The surface that the binder covers on the target, a Trm112 family protein from Nitrosopumilales, is built largely from loops, with helical residues on either side. It is rich in hydrophobic side chains and prolines, accompanied by several glutamates. The binder is a helical minibinder of 74 residues.

Target sequence: MNKTMMGILACPIDKNYPLELYEIKEKNNVVSEGALFCSKCSRFYPIIEEIPIMLPDELRNKEQEIKFLTSNKKNLPEKIISMANPWHL

Starting binder sequence: SLLRMQKDKLKMLAIRAMLAEIDPDSDRILKEVLRELDELAGQVNPKLKKAVERVRGRVKKLHEYMARKAAANQ

A model of the two together, with the target as the first chain:
């Protein structure tokens, strides 16, 4: 995800803008792994392979995203790891 | 390179589809994204084909979800 996209991305659930960006892997202004966070509904949206997964809860893959959170526990804030919607560790 | 252009197009289509969730013209936008993903899938490097199909599957499910939400609100 190119970081300039933060200027147009809003929460798909509640239209909250701007979203918070947490980078795990980045090169040349492109985030390959990270998370977006909506401060209004406390949802996180993983960035995997440069694509933010900004989908409604029922279309998301819980098992994959729990693995994502486990793998990145030390690289993301507690409001994502331990408290975020739709699921957390 | 052509591969880089195809990767960039795939990412832009995925983001455009997700932005359509909050757009009143979401049905038209998602149909356009699905059409462009089909075209990309027909000509893309084999190594990228699985990524295109994954994004296409997500956008198709999103389109179906948005249609169900619209019907439920009537």
């Amino acid at each position: 995800m190119n970081k300039t996209m933060m200027g147009i991305l809003a929460c798909p659930i509640d239209k909250n803008y701007p979203l918070e960006l947490y980078e795990i892997k980045e090169k040349n202004n492109v985030v390959s792994e990270g998370a977006l966070f909506c401060s209004k509904c406390s949802r996180f949206y993983p960035i995997i392979e440069e694509i933010p997964i900004m989908l409604p809860d029922e279309l998301r893959n819980k098992e994959q995203e729990i693995k994502f959170l486990t793998s990145n526990k030390k690289n993301l804030p507690e409001k994502i790891i331990s408290m975020a919607n739709p699921w957390h560790l | 390179s052509l591969l880089r252009m195809q990767k960039d197009k795939l990412k832009m289509l995925a983001i455009r589809a997700m932005l359509a969730e909050i757009d009143p013209d979401s049905d038209r936008i998602l149909k356009e994204v699905l059409r462009e993903l089909d075209e990309l899938a027909g000509q893309v490097n084999p190594k990228l084909k699985k990524a295109v199909e994954r994004v296409r599957g997500r956008v198709k499910k999103l389109h179906e979800y948005m249609a169900r939400k619209a019907a439920a609100n009537q």

Helix 1 of the binder lays K11, A14, I15 and M18 along target residues E50 to M54, while its L19, E21 and I22 meet the stretch from I8 to K15. Helix 3 sets R58, K61, L62 and Y65 against target residues L55 to L59, and its R54 and R68 form salt bridges with target E49 and E58. All structures and effects described here are computed, so each verdict reflects a modelled interface and no laboratory measurement. Substitutions are always in the binder, and each mutant is compared with the parent sequence, the best design up to that point.

With M18A/A51R, predicted affinity rises sharply. Alanine keeps the methionine's contact with target M54 but gives up P52 and I53, and binder R58 now reaches I53. Position 51, previously without a steady partner, donates a hydrogen bond to the backbone of target E49. Relief of crowding and the new bond may both contribute, and the pair is carried forward in the parent sequence.

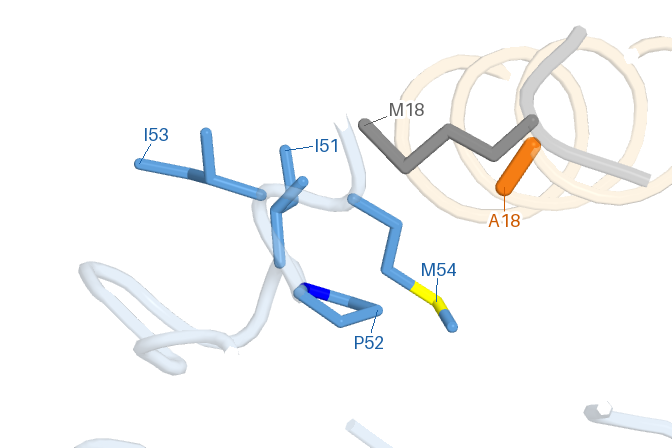
M18A beside target I51, P52, I53 and M54, with the old side chain in gray, the new one in orange and target residues in blue. Dashes in these pictures mark polar contacts in a single prediction; only those that persist from model to model count as bonds in the text.

E21L/K61W is expected to reduce affinity greatly. Leucine retains target P12 and adds P56, but tryptophan only grazes target L59, against which the lysine rests. A flexible chain may suit that spot better than a rigid ring, although removing the glutamate could also be costly.

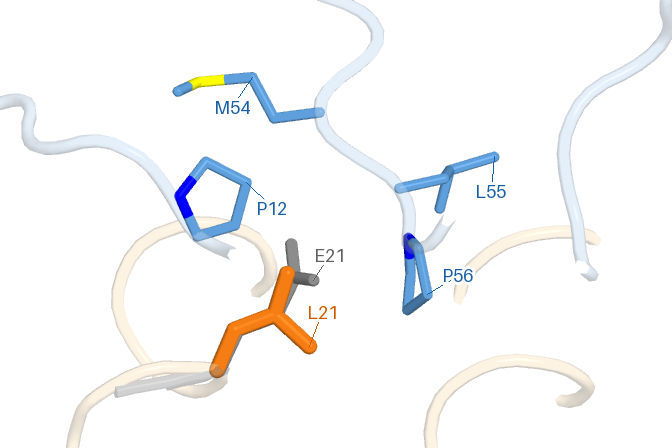
E21L with target P12, M54, L55 and P56.

Predicted affinity falls steeply for A18R/R54G, which cannot be placed reliably on the target. A long, charged side chain replaces the alanine facing hydrophobic target M54. Glycine, meanwhile, removes the salt-bridge partner of target E49 and may loosen helix 3.

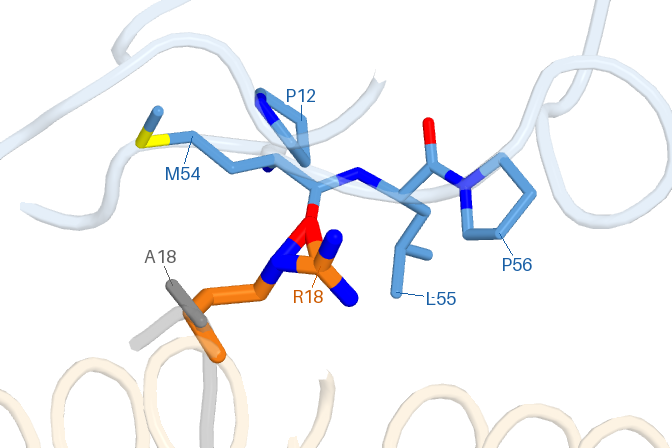
A18R near target P12, M54, L55 and P56.

R51G/L62V also brings a large fall in predicted affinity, and its binding mode is uncertain. Glycine has no side chain to offer the backbone of target E49, and valine may be too short to reach target P56 and L59 as leucine does. Both replacements are also poorer helix formers.

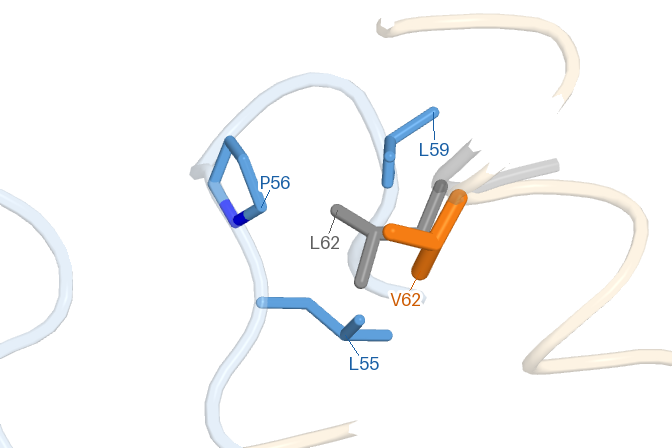
L62V alongside target L55, P56 and L59.

For I15F/E21W, modelled affinity drops markedly. Isoleucine 15 touches target M5, L9 and P52, whereas phenylalanine keeps only M5, suggesting that the ring fits poorly. Tryptophan spreads from target P12 onto I13, L55 and P56, but this wider coverage does not rescue the pair.

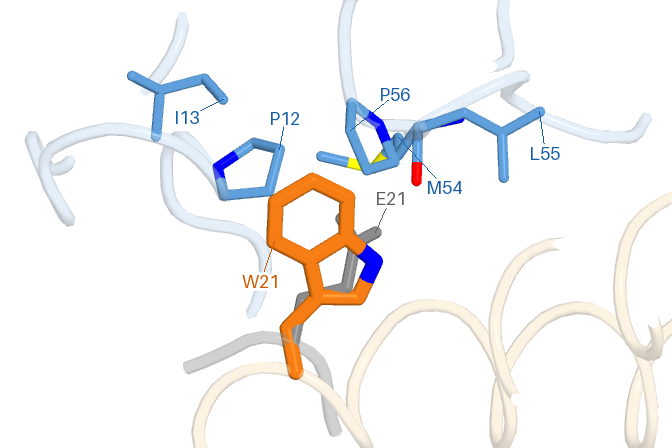
E21W among target P12, I13, M54, L55 and P56.

L19V/Y65V lowers predicted affinity substantially and leaves no dependable model of the complex. In the parent sequence, L19 lies against target I8 and L9, and Y65 against target P56, E58 and L59. Shortening both probably weakens the packing of the two helices at once.

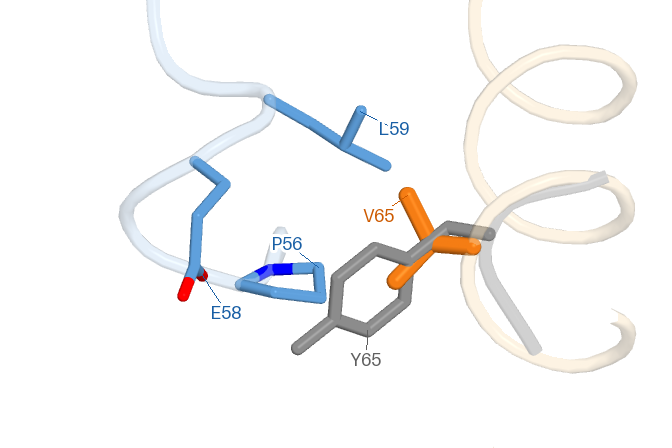
Y65V overlaid on the parent pose, with target P56, E58 and L59.

The mutant E21I/L62F is predicted to bind much more weakly. Isoleucine preserves the contact with target P12, and phenylalanine adds target L55 to P56 and L59. Elsewhere, however, binder K11 loses target I51 and binder I22 loses target P12, so accommodating the new side chains may shift helix 1.

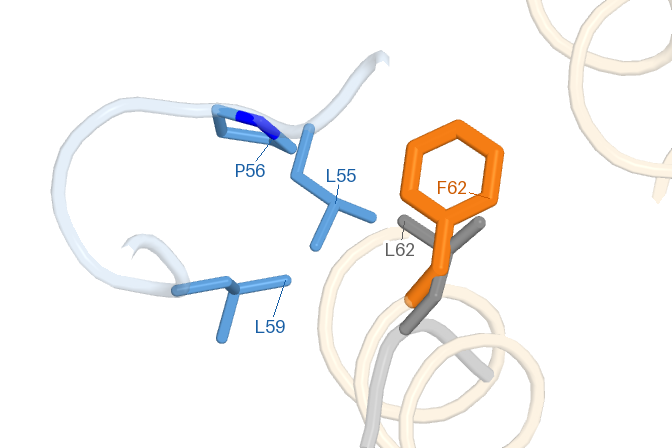
L62F next to target L55, P56 and L59.

A large loss of predicted affinity follows L62V/Y65I, whose position on the target is unresolved. The original leucine and tyrosine jointly cover target P56 and L59. Smaller, beta-branched side chains plausibly leave that patch poorly covered.

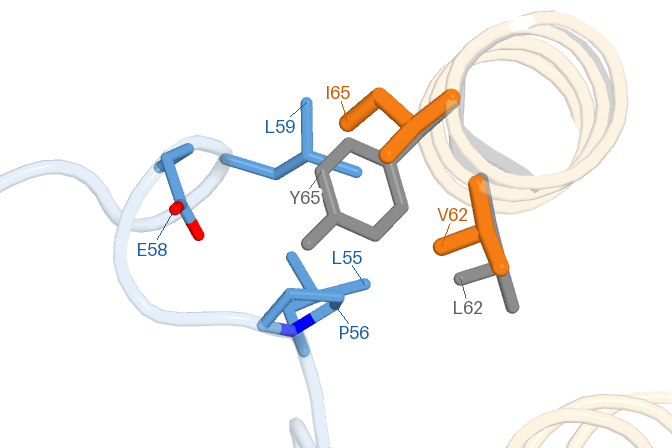
L62V and Y65I superimposed on the parent pose, with target L55, P56, E58 and L59.

With R51K/R68K, predicted affinity falls. Lysine 51 maintains the hydrogen bond to the backbone of target E49 and adds packing against E49 and I51, while neither residue at position 68 has a steady partner in this background. Binder K11 loses its contact with target I51, which may matter, since the contacts at the substituted sites do not explain the decline.

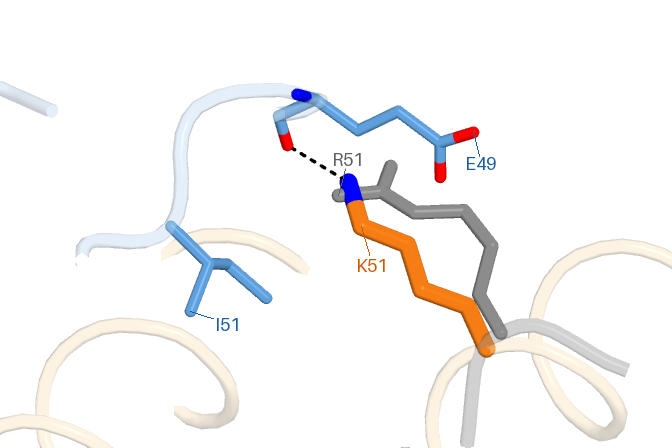
R51K beside target E49 and I51.

A18V/R51N is likewise expected to reduce affinity. Valine still meets target M54, and asparagine hydrogen bonds to target E49, though no longer to its backbone. The shorter reach at position 51 or the added bulk at position 18 could be responsible.

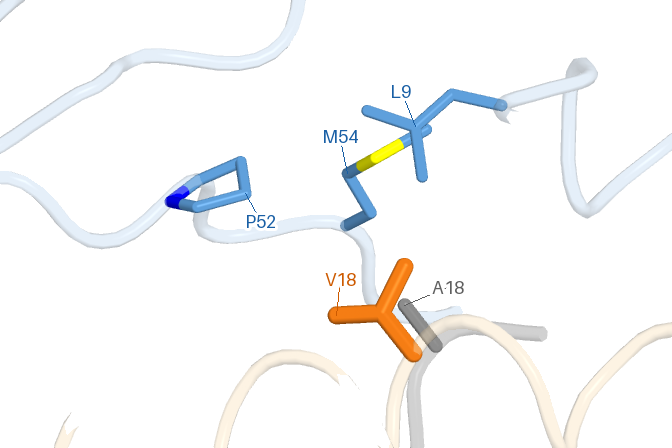
A18V with target L9, P52 and M54.

Computed affinity falls heavily for V55D/Y65I, and no reliable arrangement of the complex emerges. Aspartate puts a charge where valine lightly brushes hydrophobic target I51. Isoleucine removes the ring that covers target P56, E58 and L59, so either substitution could be disruptive.

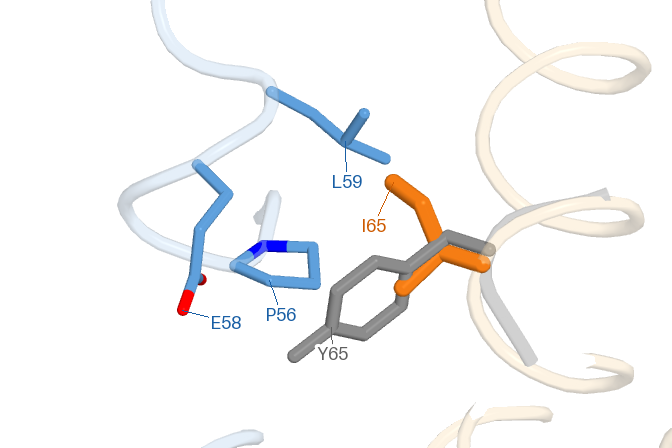
Y65I placed on the parent pose, near target P56, E58 and L59.

E21W/V55I strongly reduces predicted affinity. Tryptophan again extends beyond target P12 to I13, L55 and P56, and isoleucine firms up the marginal contact with target I51. Binder L62 gains target L55, but binder I22 loses target K15. Bulk at position 21 may displace its neighbour, an example of how more packing need not mean a better fit.

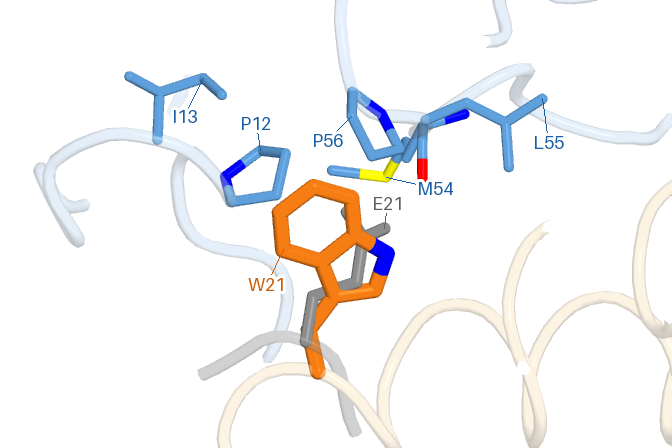
E21W shown with target P12, I13, M54, L55 and P56.

Predicted affinity declines with I22A/Y65F. Alanine stays against target K15 and forms a backbone hydrogen bond with it, but no longer reaches P12. Phenylalanine retains the tyrosine's packing on target P56, E58 and L59, although binder K61 loses L59. The lost packing or the missing hydroxyl may account for the difference.

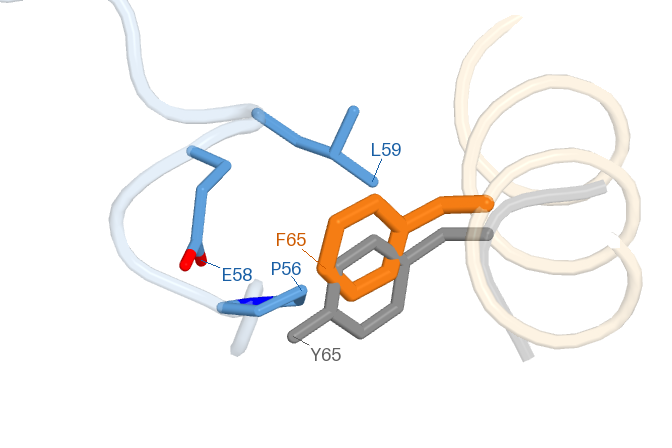
Y65F alongside target P56, E58 and L59.

V55W/K61Y is expected to weaken binding. Tryptophan engages target I51 and I53, where valine only skims I51, and tyrosine keeps the contact with target L59. Binder R4 gains a salt bridge to target E50, but binder R58 loses I53, suggesting that the tryptophan competes with it for that surface.

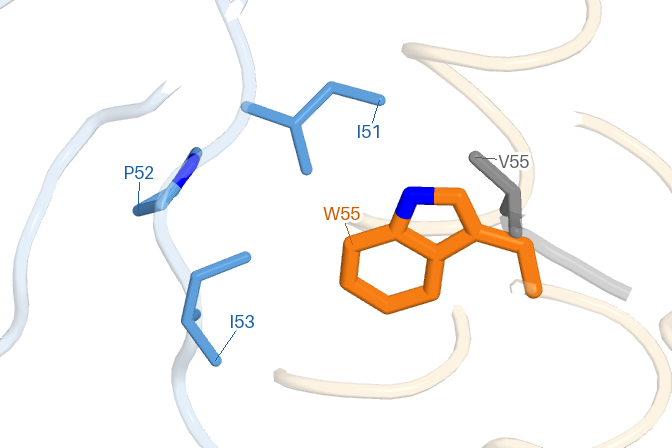
V55W near target I51, P52 and I53.

In R51Y/R58Y, predicted affinity drops sharply, and the binder's placement becomes doubtful. The parent arginines supply the hydrogen bond to the backbone of target E49 and the packing on target I53 and L55. Tyrosines may be too rigid for these roles, and they remove positive charge near an acidic loop.

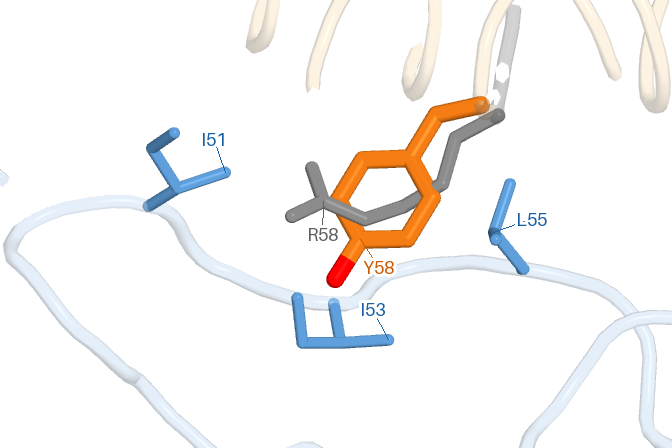
R58Y with target I51, I53 and L55.

R58T/K61I is predicted to reduce affinity severely and yields no trustworthy pose. Arginine and lysine have long aliphatic stems, which can explain the packing of R58 on target I53 and L55 and of K61 on target L59. Shorter, beta-branched residues probably lack this reach.

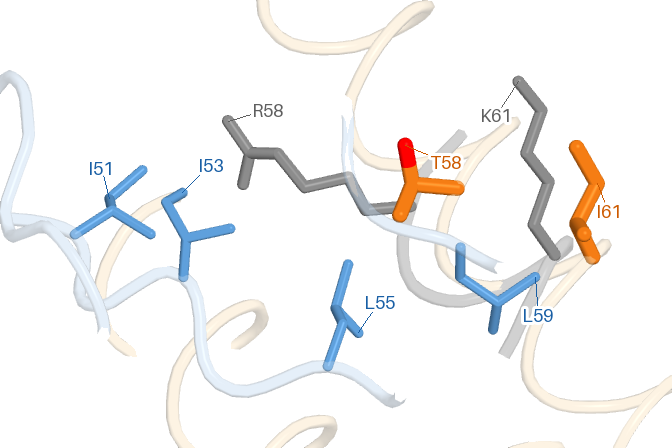
R58T and K61I beside target I51, I53, L55 and L59.

For L19P/R51H, the fall in predicted affinity is large, with the complex poorly defined. Proline lacks the amide hydrogen that a helix needs, and likely distorts helix 1 where leucine meets target I8 and L9. Histidine may also fail to reproduce the arginine's bond to the backbone of target E49.

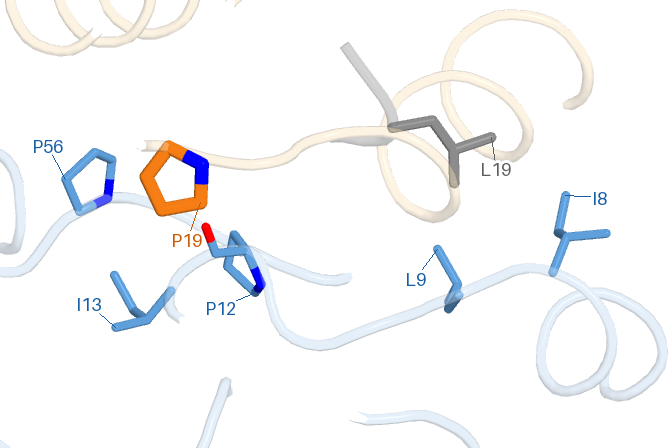
L19P overlaid on the parent pose, with target I8, L9, P12, I13 and P56.

L19M/R51Q is expected to enhance affinity. Methionine keeps target L9 and trades I8 for A10 and M54, perhaps because its unbranched chain can extend between the two target segments. Glutamine preserves the hydrogen bond to the backbone of target E49 and packs against E49 and I51. Lysine makes the same contacts in a mutant that fares worse, so these alone do not explain the gain. Binder K7 and E21 also pick up target E50 and P56, respectively, and binder K11 hydrogen bonds to target N2. Both substitutions are retained.

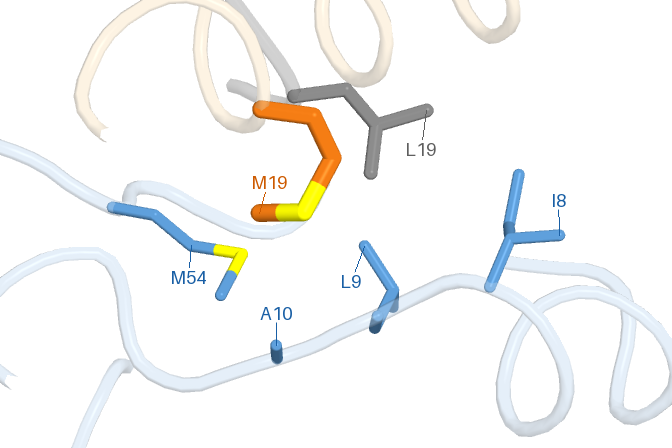
L19M among target I8, L9, A10 and M54.

The best design of the series is therefore M18A/L19M/A51Q relative to the start, with a confidently modelled interface and much higher predicted affinity.

Final binder sequence: SLLRMQKDKLKMLAIRAAMAEIDPDSDRILKEVLRELDELAGQVNPKLKKQVERVRGRVKKLHEYMARKAAANQ

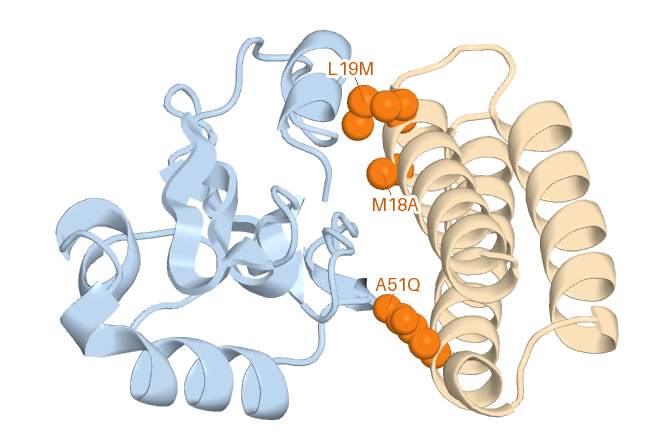
The whole final complex, with the target in pale blue, the binder in pale orange and the side chains that differ from the start as orange spheres.

Because the substitutions come in pairs, preferences at single positions remain inferences. On helix 1, the predictions favor isoleucine at 15 against target M5 and L9, a small residue at 18 beside target M54, and a flexible hydrophobic chain at 19 reaching target L9, A10 and M54. They also favor keeping binder K11 paired with target E50, and binder E21 and I22 over target P12.

On helix 3, they favor a long polar side chain at 51 that can bond to the backbone of target E49, such as glutamine or arginine, with binder R54 supplying a salt bridge to the same glutamate. Long basic residues at 58 and 61, leucine at 62 and tyrosine at 65 cover the target from I53 to L59. The changes to avoid, by these predictions, are hydrophobic replacements at 21, bulk or charge at 18 and 55, aromatic rings at 15, 58, 61 and 62, beta-branched residues at the contact positions from 58 to 65, and glycine or proline within either helix.